The target is a helix-turn-helix transcriptional regulator from Bacteroidota, or possibly one domain of it: MKPPFLRRLLYFRRTLTRRLSQNGLTFRDLVKRIQEEVSKDLLKNSARSVAEIAFETGFSEQSAFSRAFKNWTNQSPLEFRKIR

The starting binder is a nanobody (VHH) of 114 residues: QVQLQESGGGLVQAGGSLRLSCAASGSSLRFYTVGWYRQAPGKQREFVAISFLDDTEYAGSVKGRFTISRDNAKNTVYLQMNSLEPEDTAVYYCNVKLFNREYWGQGTQVTVSA

In silico complex, binder last:
Amino acid sequence: MKPPFLRRLLYFRRTLTRRLSQNGLTFRDLVKRIQEEVSKDLLKNSARSVAEIAFETGFSEQSAFSRAFKNWTNQSPLEFRKIR
Amino acid sequence: QVQLQESGGGLVQAGGSLRLSCAASGSSLRFYTVGWYRQAPGKQREFVAISFLDDTEYAGSVKGRFTISRDNAKNTVYLQMNSLEPEDTAVYYCNVKLFNREYWGQGTQVTVSA
Repeated sequence: MKPPFLRRLLYFRRTLTRRLSQNGLTFRDLVKRIQEEVSKDLLKNSARSVAEIAFETGFSEQSAFSRAFKNWTNQSPLEFRKIR
Repeated sequence: QVQLQESGGGLVQAGGSLRLSCAASGSSLRFYTVGWYRQAPGKQREFVAISFLDDTEYAGSVKGRFTISRDNAKNTVYLQMNSLEPEDTAVYYCNVKLFNREYWGQGTQVTVSA
């Protein structure tokens, strides 16, 4: 699958790369931060399945999303959803 | 899930100004790339302006005259159009995209008379 969101960001590649490195961040760091924020919001504030959230946040497999989410939060996606 | 409602189009004389609005409901636009595109009759849809976080980019034909902006409190994207020319006449569409989520508005007509 093509990464169409990343293609959209190419308009900003030069400026965005410069601003990120001035703050000690990479482009990958930015993407990971957005993925974490969006997935937390979808888990708390929607009824979407973990598989749907994984796809909507750019993961090709639910297992990859679940591992990443546990790395970010120390909780599985379902544990995070249940602890409101 | 995200719904976009454009407004602010209309008829204006050359040299005039308009401000287009694109109000979003259903999700925050905070991390979306947001943009404006336009299509004149018989032409392909073309890029006008795009914004991501604090960064903006413009088509060369509108740079210096148009400004894209956001209001986070209202979850709304704007396009301020100054020094309008007849060649700016088109249907203007807002677009928002985040990962595999992409949404388009229905468009608003801008007509600039000589």

The site is mostly helical. The target offers nonpolar side chains, including Phe5, Phe12, Leu16, Ile34 and Val38, along with charged ones, including Arg8, Arg19, Glu37 and Glu56. The binder meets them mainly through its loops CDR1, CDR2 and CDR3. Residues are numbered sequentially along each chain, with no antibody numbering scheme.

All structures and binding effects here are model predictions, and experiments might show something different. Each trial mutates the best design so far, called the parent, and is compared with it.

Trial 1. What happens with Phe31Leu, in the binder's CDR1?

Result: Predicted affinity is about unchanged, and the parent stays. Leucine lies against the target's Ile34 and Glu37 just as phenylalanine does, so the aromatic ring seems dispensable. Elsewhere, binder Asn100 gains a backbone hydrogen bond with target Glu56, to no evident benefit.

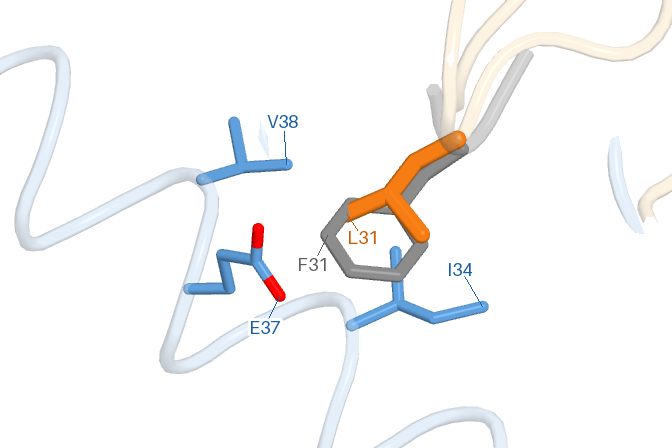
Phe31Leu beside target Ile34, Glu37 and Val38, with the old side chain gray, the new one orange and target residues blue. Dashes in these pictures mark polar contacts in a single prediction; the discussion ignores those that don't recur across predictions.

Trial 2. How does the binder fare with Ser51Glu and Leu53Phe together in CDR2?

Result: The pair comes out behind in the prediction and is dropped. In the parent, Ser51 only grazes target Phe12, and Leu53 only grazes target Leu30. The variant cannot be placed reliably on the target, so contacts do not reveal whether the added charge or the added bulk is responsible.

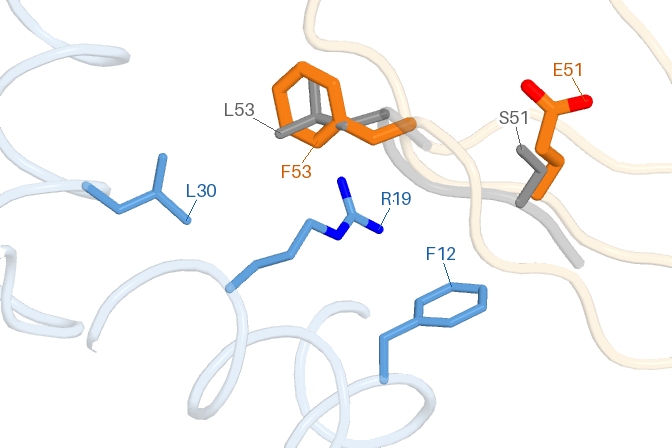
Ser51Glu and Leu53Phe with target Phe12, Arg19 and Leu30.

Trial 3. What if Phe52Trp enlarges a ring in CDR2 while Phe99Leu removes one from CDR3?

Result: Predicted affinity falls sharply, and the parent stands. Binder Phe52 nestles among target Phe5, Leu9, Phe12, Leu16 and Ile34, while binder Phe99 meets target Phe5, Ile34, Gln35 and Thr57. The variant has no dependable modelled position. Tryptophan may be too large for its surroundings, but this trial cannot separate the mutations.

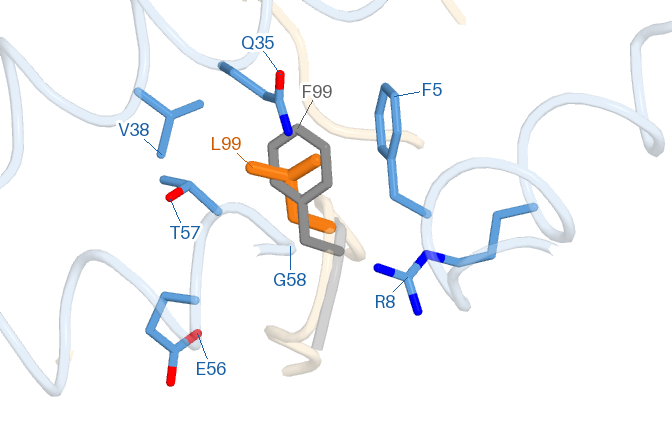
Phe99Leu with target residues including Phe5, Gln35, Val38 and Thr57.

Trial 4. What comes of combining Thr56Lys in CDR2 with Asn100Trp in CDR3?

Result: This is a far poorer predicted binder, and it is set aside. Binder Thr56 hardly reaches target Phe12, whereas binder Asn100 rests on target Phe55 and hydrogen-bonds to its backbone. A bulky indole might disrupt that close polar fit, though the variant's placement is uncertain and the lysine could also contribute.

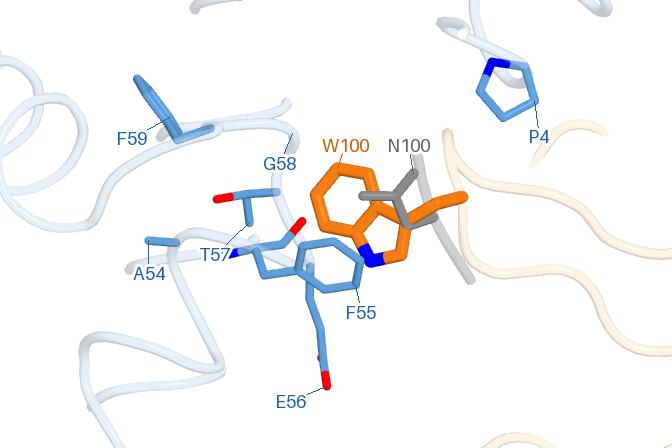
Asn100Trp laid onto the parent's pose, near target Pro4, Phe55, Glu56 and Gly58.

Trial 5. What does Lys97Met do in CDR3?

Result: Predicted affinity rises, and the variant becomes the parent. Lysine lies against target Pro4 and Arg8, bringing its positive charge close to the arginine's. Methionine keeps those contacts and adds target Phe5. A neutral chain of similar reach probably helps by removing repulsion and covering more nonpolar surface.

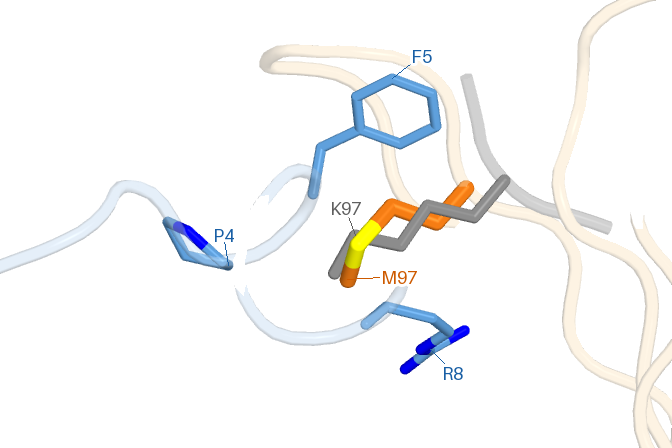
Lys97Met beside target Pro4, Phe5 and Arg8.

Trial 6. What about Leu98Tyr, next along CDR3?

Result: The mutation is predicted to be very harmful and is not kept. Binder Leu98 sits against target Phe5 and Val38. With tyrosine no trustworthy pose emerges, but a longer ring tipped with a polar hydroxyl plausibly fits this hydrophobic spot badly.

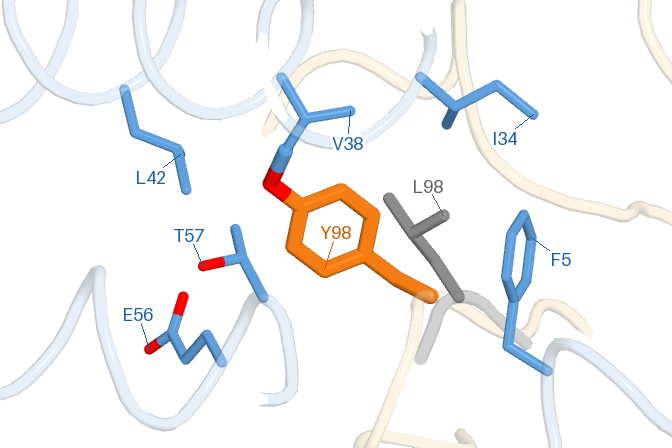
Leu98Tyr with target Phe5, Ile34, Val38 and Leu42.

Trial 7. How do Asp55Leu in CDR2 and Phe99Leu in CDR3 fare together?

Result: They come out ahead in the prediction, and both enter the parent. Binder Asp55 touches target Phe12 and Thr15 and forms a salt bridge with target Arg19. Leucine keeps the packing and extends it to target Leu16, while the binder's neighboring Asp54 takes over the bridge. The loop thus seems to gain hydrophobic contact without leaving the arginine unpaired.

Binder Leu99 retains target Phe5, Ile34, Gln35 and Thr57 and trades Val31 for Val38. Binder Asn100 gains packing and a backbone hydrogen bond with target Glu56, while binder Glu57 leaves target Tyr11. Neither mutation can be credited alone, though the outcome casts suspicion on Phe52Trp in trial 3.

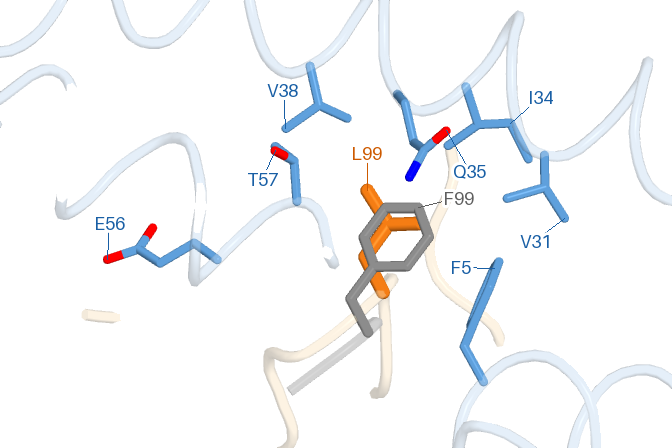
Phe99Leu among target Phe5, Val31, Ile34, Gln35, Val38 and Thr57.

Trial 8. What follows from Asn95Trp and Arg101Glu, both in CDR3?

Result: The variant scores far below the parent, which is retained. Binder Asn95 hydrogen-bonds to target Arg8, and binder Arg101 forms a salt bridge with target Glu56 while lying near the like-charged target Arg48. Tryptophan lacks asparagine's acceptor oxygen, and glutamate could repel target Glu56. Either might matter, but there is no reliable structure to check.

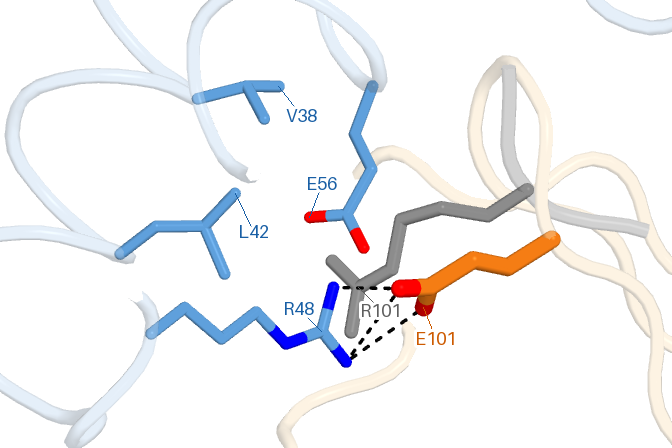
Arg101Glu with target Val38, Leu42, Arg48 and Glu56.

Trial 9. What if CDR3 takes Met97Glu along with the reversal Leu99Phe?

Result: Predicted affinity falls, so the parent keeps Met97 and Leu99. Glutamate still touches target Pro4 and Phe5, hydrogen-bonds to the Phe5 backbone and forms a salt bridge with target Arg8, which also gains a hydrogen bond from binder Tyr37. Binder Phe99 lacks leucine's contact with target Val38. That loss, or the cost of stripping water from a carboxylate, may outweigh the new polar bonds.

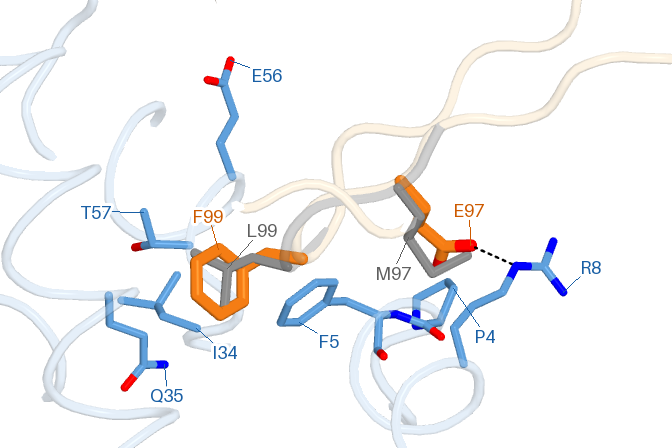
Met97Glu and Leu99Phe with target Pro4, Phe5, Arg8, Ile34 and Gln35.

Trial 10. Does Phe31Tyr in CDR1 change anything?

Result: It scores level with the parent and is not adopted. Phenylalanine rests on target Ile34 and Glu37, whereas tyrosine only brushes these and target Phe5. Close ring packing here apparently contributes little.

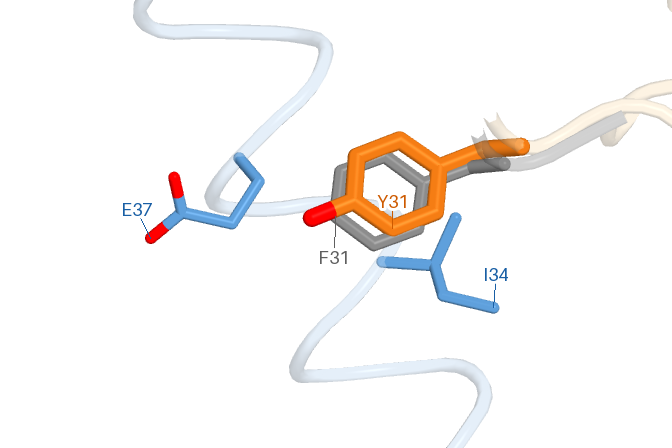
Phe31Tyr beside target Ile34 and Glu37.

Trial 11. What does Phe31Leu do in the current parent?

Result: This time it gives a better predicted binder and is carried forward. Leucine keeps contact with target Glu37 and gives up target Ile34, while binder Arg30 gains a salt bridge with Glu37. The smaller side chain may let that pair form. No such bridge appears in trial 1, which suggests that the mutation's value depends on the changes made since.

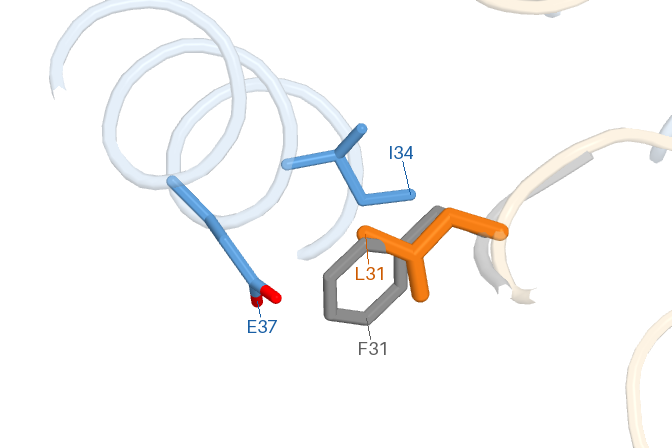
Phe31Leu beside target Ile34 and Glu37.

Trial 12. How does the design respond to Leu53Arg in CDR2?

Result: It comes out behind in the prediction, and leucine stays. Binder Leu53 has no consistent partner on the target, and arginine creates a salt bridge with target Glu37. However, binder Thr33 loses its packing against target Phe5 and Arg8. Reaching for a glutamate already paired in the parent may shift the binder away from more useful contacts.

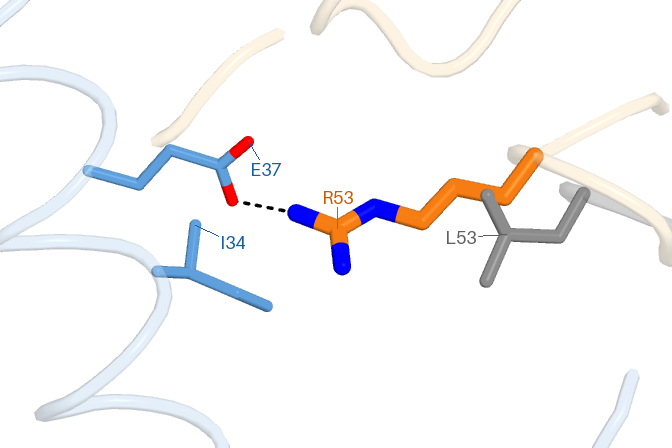
Leu53Arg with target Ile34 and Glu37.

Trial 13. What is the effect of Leu99Val in CDR3?

Result: The mutation is predicted to be harmful and is discarded. Leucine spans target Phe5, Ile34, Gln35, Val38 and Thr57. The shorter valine touches target Phe5, Thr57 and Gly58 and makes a backbone hydrogen bond with Phe5.

The loop appears to resettle: binder Leu98 loses target Phe5, and binder Asn100 loses its hydrogen bonds to target Phe55 and Glu56. New contacts from binder Gly26, Leu31 and Tyr32 to target Arg48, Val38 and Glu56, respectively, evidently do not compensate.

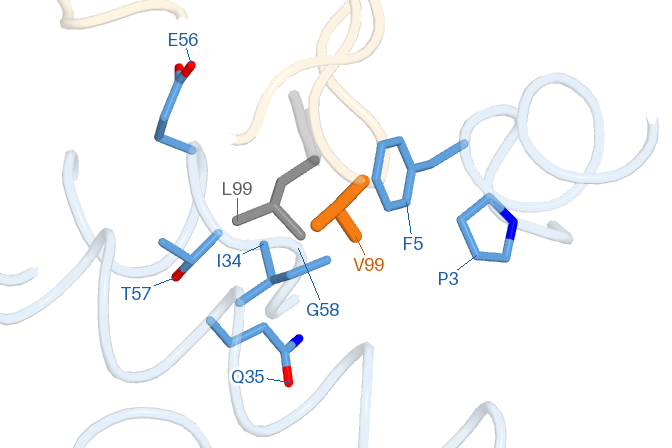
Leu99Val with target Phe5, Ile34, Gln35, Thr57 and Gly58.

Trial 14. And Leu99Ile, which keeps leucine's size but moves its branch?

Result: It scores below the parent, so Leu99 remains. Isoleucine meets target Phe5, Val31 and Gln35 but loses Ile34, Val38 and Thr57. As with valine, a backbone bond to target Phe5 appears and binder Gly26 and Leu31 gain contacts, while binder Leu98 and Asn100 suffer the same losses. Both replacements branch next to the backbone, so shape seems to matter beyond size alone.

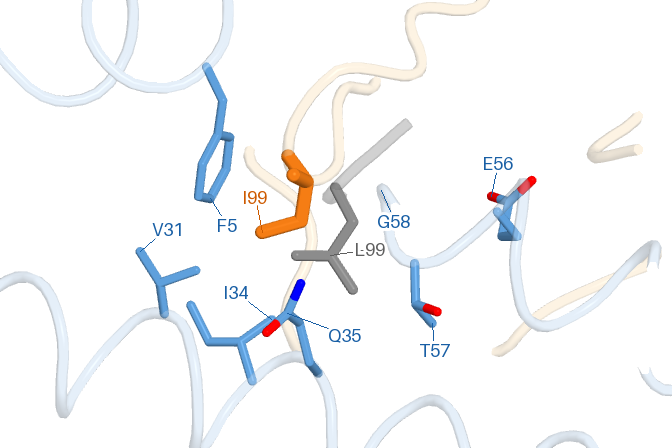
Leu99Ile with target Phe5, Val31, Ile34, Gln35 and Thr57.

Trial 15. What happens with Leu55Gly in CDR2?

Result: Predicted affinity falls steeply, and the parent is unchanged. Leucine covers target Phe12, Thr15 and Leu16, while glycine scarcely reaches Phe12. Binder Thr33 gains a hydrogen bond to target Arg8 and binder Glu57 regains target Tyr11, without making up the difference. The leucine's packing probably matters a good deal, and glycine may also loosen the loop.

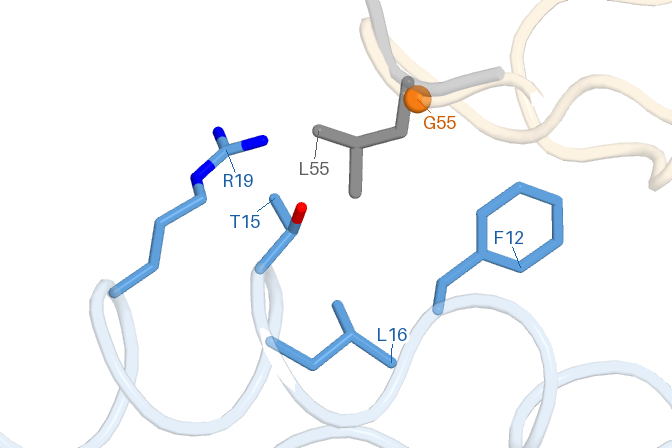
Leu55Gly beside target Phe12, Thr15, Leu16 and Arg19.

Trial 16. What do Leu31His in CDR1 and Asn100Leu in CDR3 do together?

Result: They make a much poorer predicted binder, and neither is kept. Histidine touches target Glu37 as leucine does. Binder Leu100, however, touches target Gly58 in place of asparagine's packing on target Glu56 and its hydrogen bonds to the Phe55 and Glu56 backbone. That makes position 100 the likelier cause, although the pair does not isolate it.

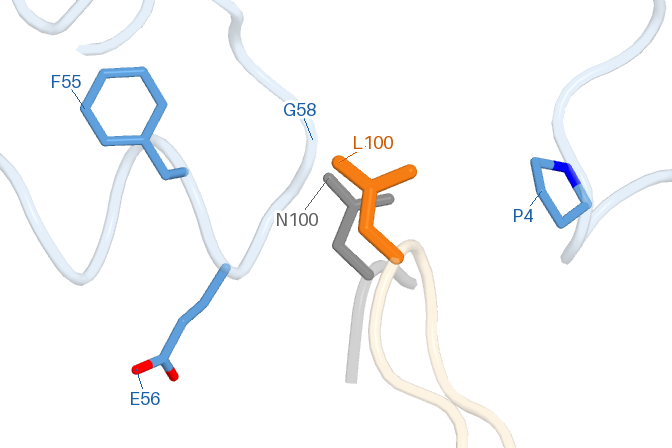
Asn100Leu with target Pro4, Phe55, Glu56 and Gly58.

Trial 17. How does Arg101Leu in CDR3 fare?

Result: It is predicted to be harmless but no help, so arginine stays. Leucine still lies against target Glu56, losing both the salt bridge to it and the like-charge encounter with target Arg48. The lost attraction and the relieved repulsion may roughly cancel.

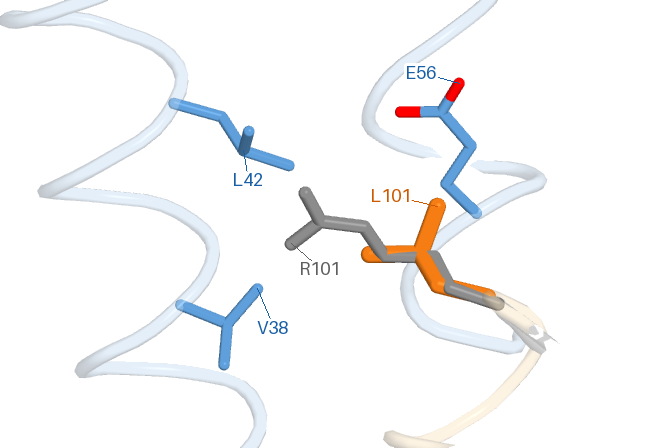
Arg101Leu with target Val38, Leu42 and Glu56.

Trial 18. What does Asn100Thr do in CDR3?

Result: Predicted affinity holds about steady, and the parent is retained. Threonine packs against target Glu56 and hydrogen-bonds to its backbone, where asparagine bonds to the backbone of both Phe55 and Glu56. Binder Arg101 also no longer sits close to target Arg48. Another small polar residue can apparently do much the same job.

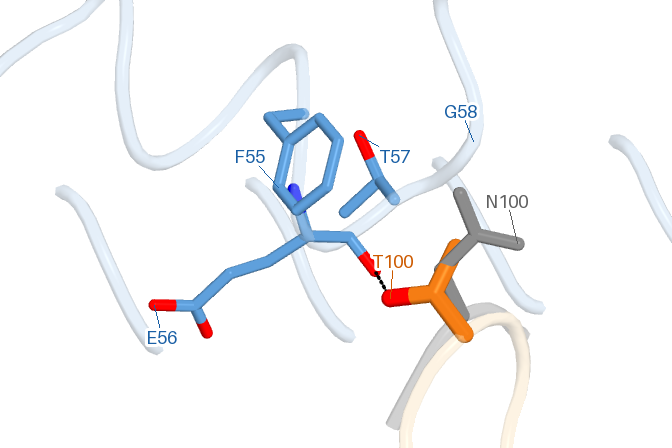
Asn100Thr with target Phe55, Glu56, Thr57 and Gly58.

The best design overall is the parent from trial 11, carrying Phe31Leu, Asp55Leu, Lys97Met and Phe99Leu. It is a far better predicted binder than the start, and its interface is modelled with confidence.

Its sequence is: QVQLQESGGGLVQAGGSLRLSCAASGSSLRLYTVGWYRQAPGKQREFVAISFLDLTEYAGSVKGRFTISRDNAKNTVYLQMNSLEPEDTAVYYCNVMLLNREYWGQGTQVTVSA

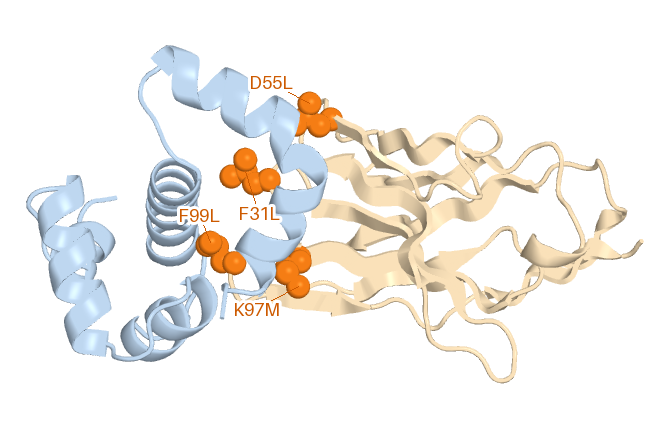
The whole final complex, with the target pale blue, the binder pale orange and side chains that differ from the start as orange spheres.

Against this target, the predictions favor a closely fitted hydrophobic center. In the binder's CDR3, that means neutral, flexible Met97 against target Pro4, Phe5 and Arg8, with Leu98 and Leu99 over target Phe5 and Val38. In CDR2, binder Phe52 covers target Leu9 and Phe12, and binder Leu55 covers target Phe12, Thr15 and Leu16.

Around that center, they favor a small hydrogen-bonding residue, asparagine or threonine, at binder position 100. In the best design, binder Asn95 and Glu102 engage target Arg8, binder Asp54 pairs with target Arg19, and binder Arg30 pairs with target Glu37, apparently helped by the adjacent leucine at 31. Binder position 101 accepts arginine or leucine.

In the binder, the predictions argue against lysine at 97, tyrosine at 98, valine or isoleucine at 99, glycine at 55 and arginine at 53. Tryptophan at 52, 95 or 100, leucine at 100 and glutamate at 97 or 101 are also suspect, though each is seen only alongside another mutation. A new salt bridge is no guarantee of a predicted gain, so weigh it against the packing lost with it.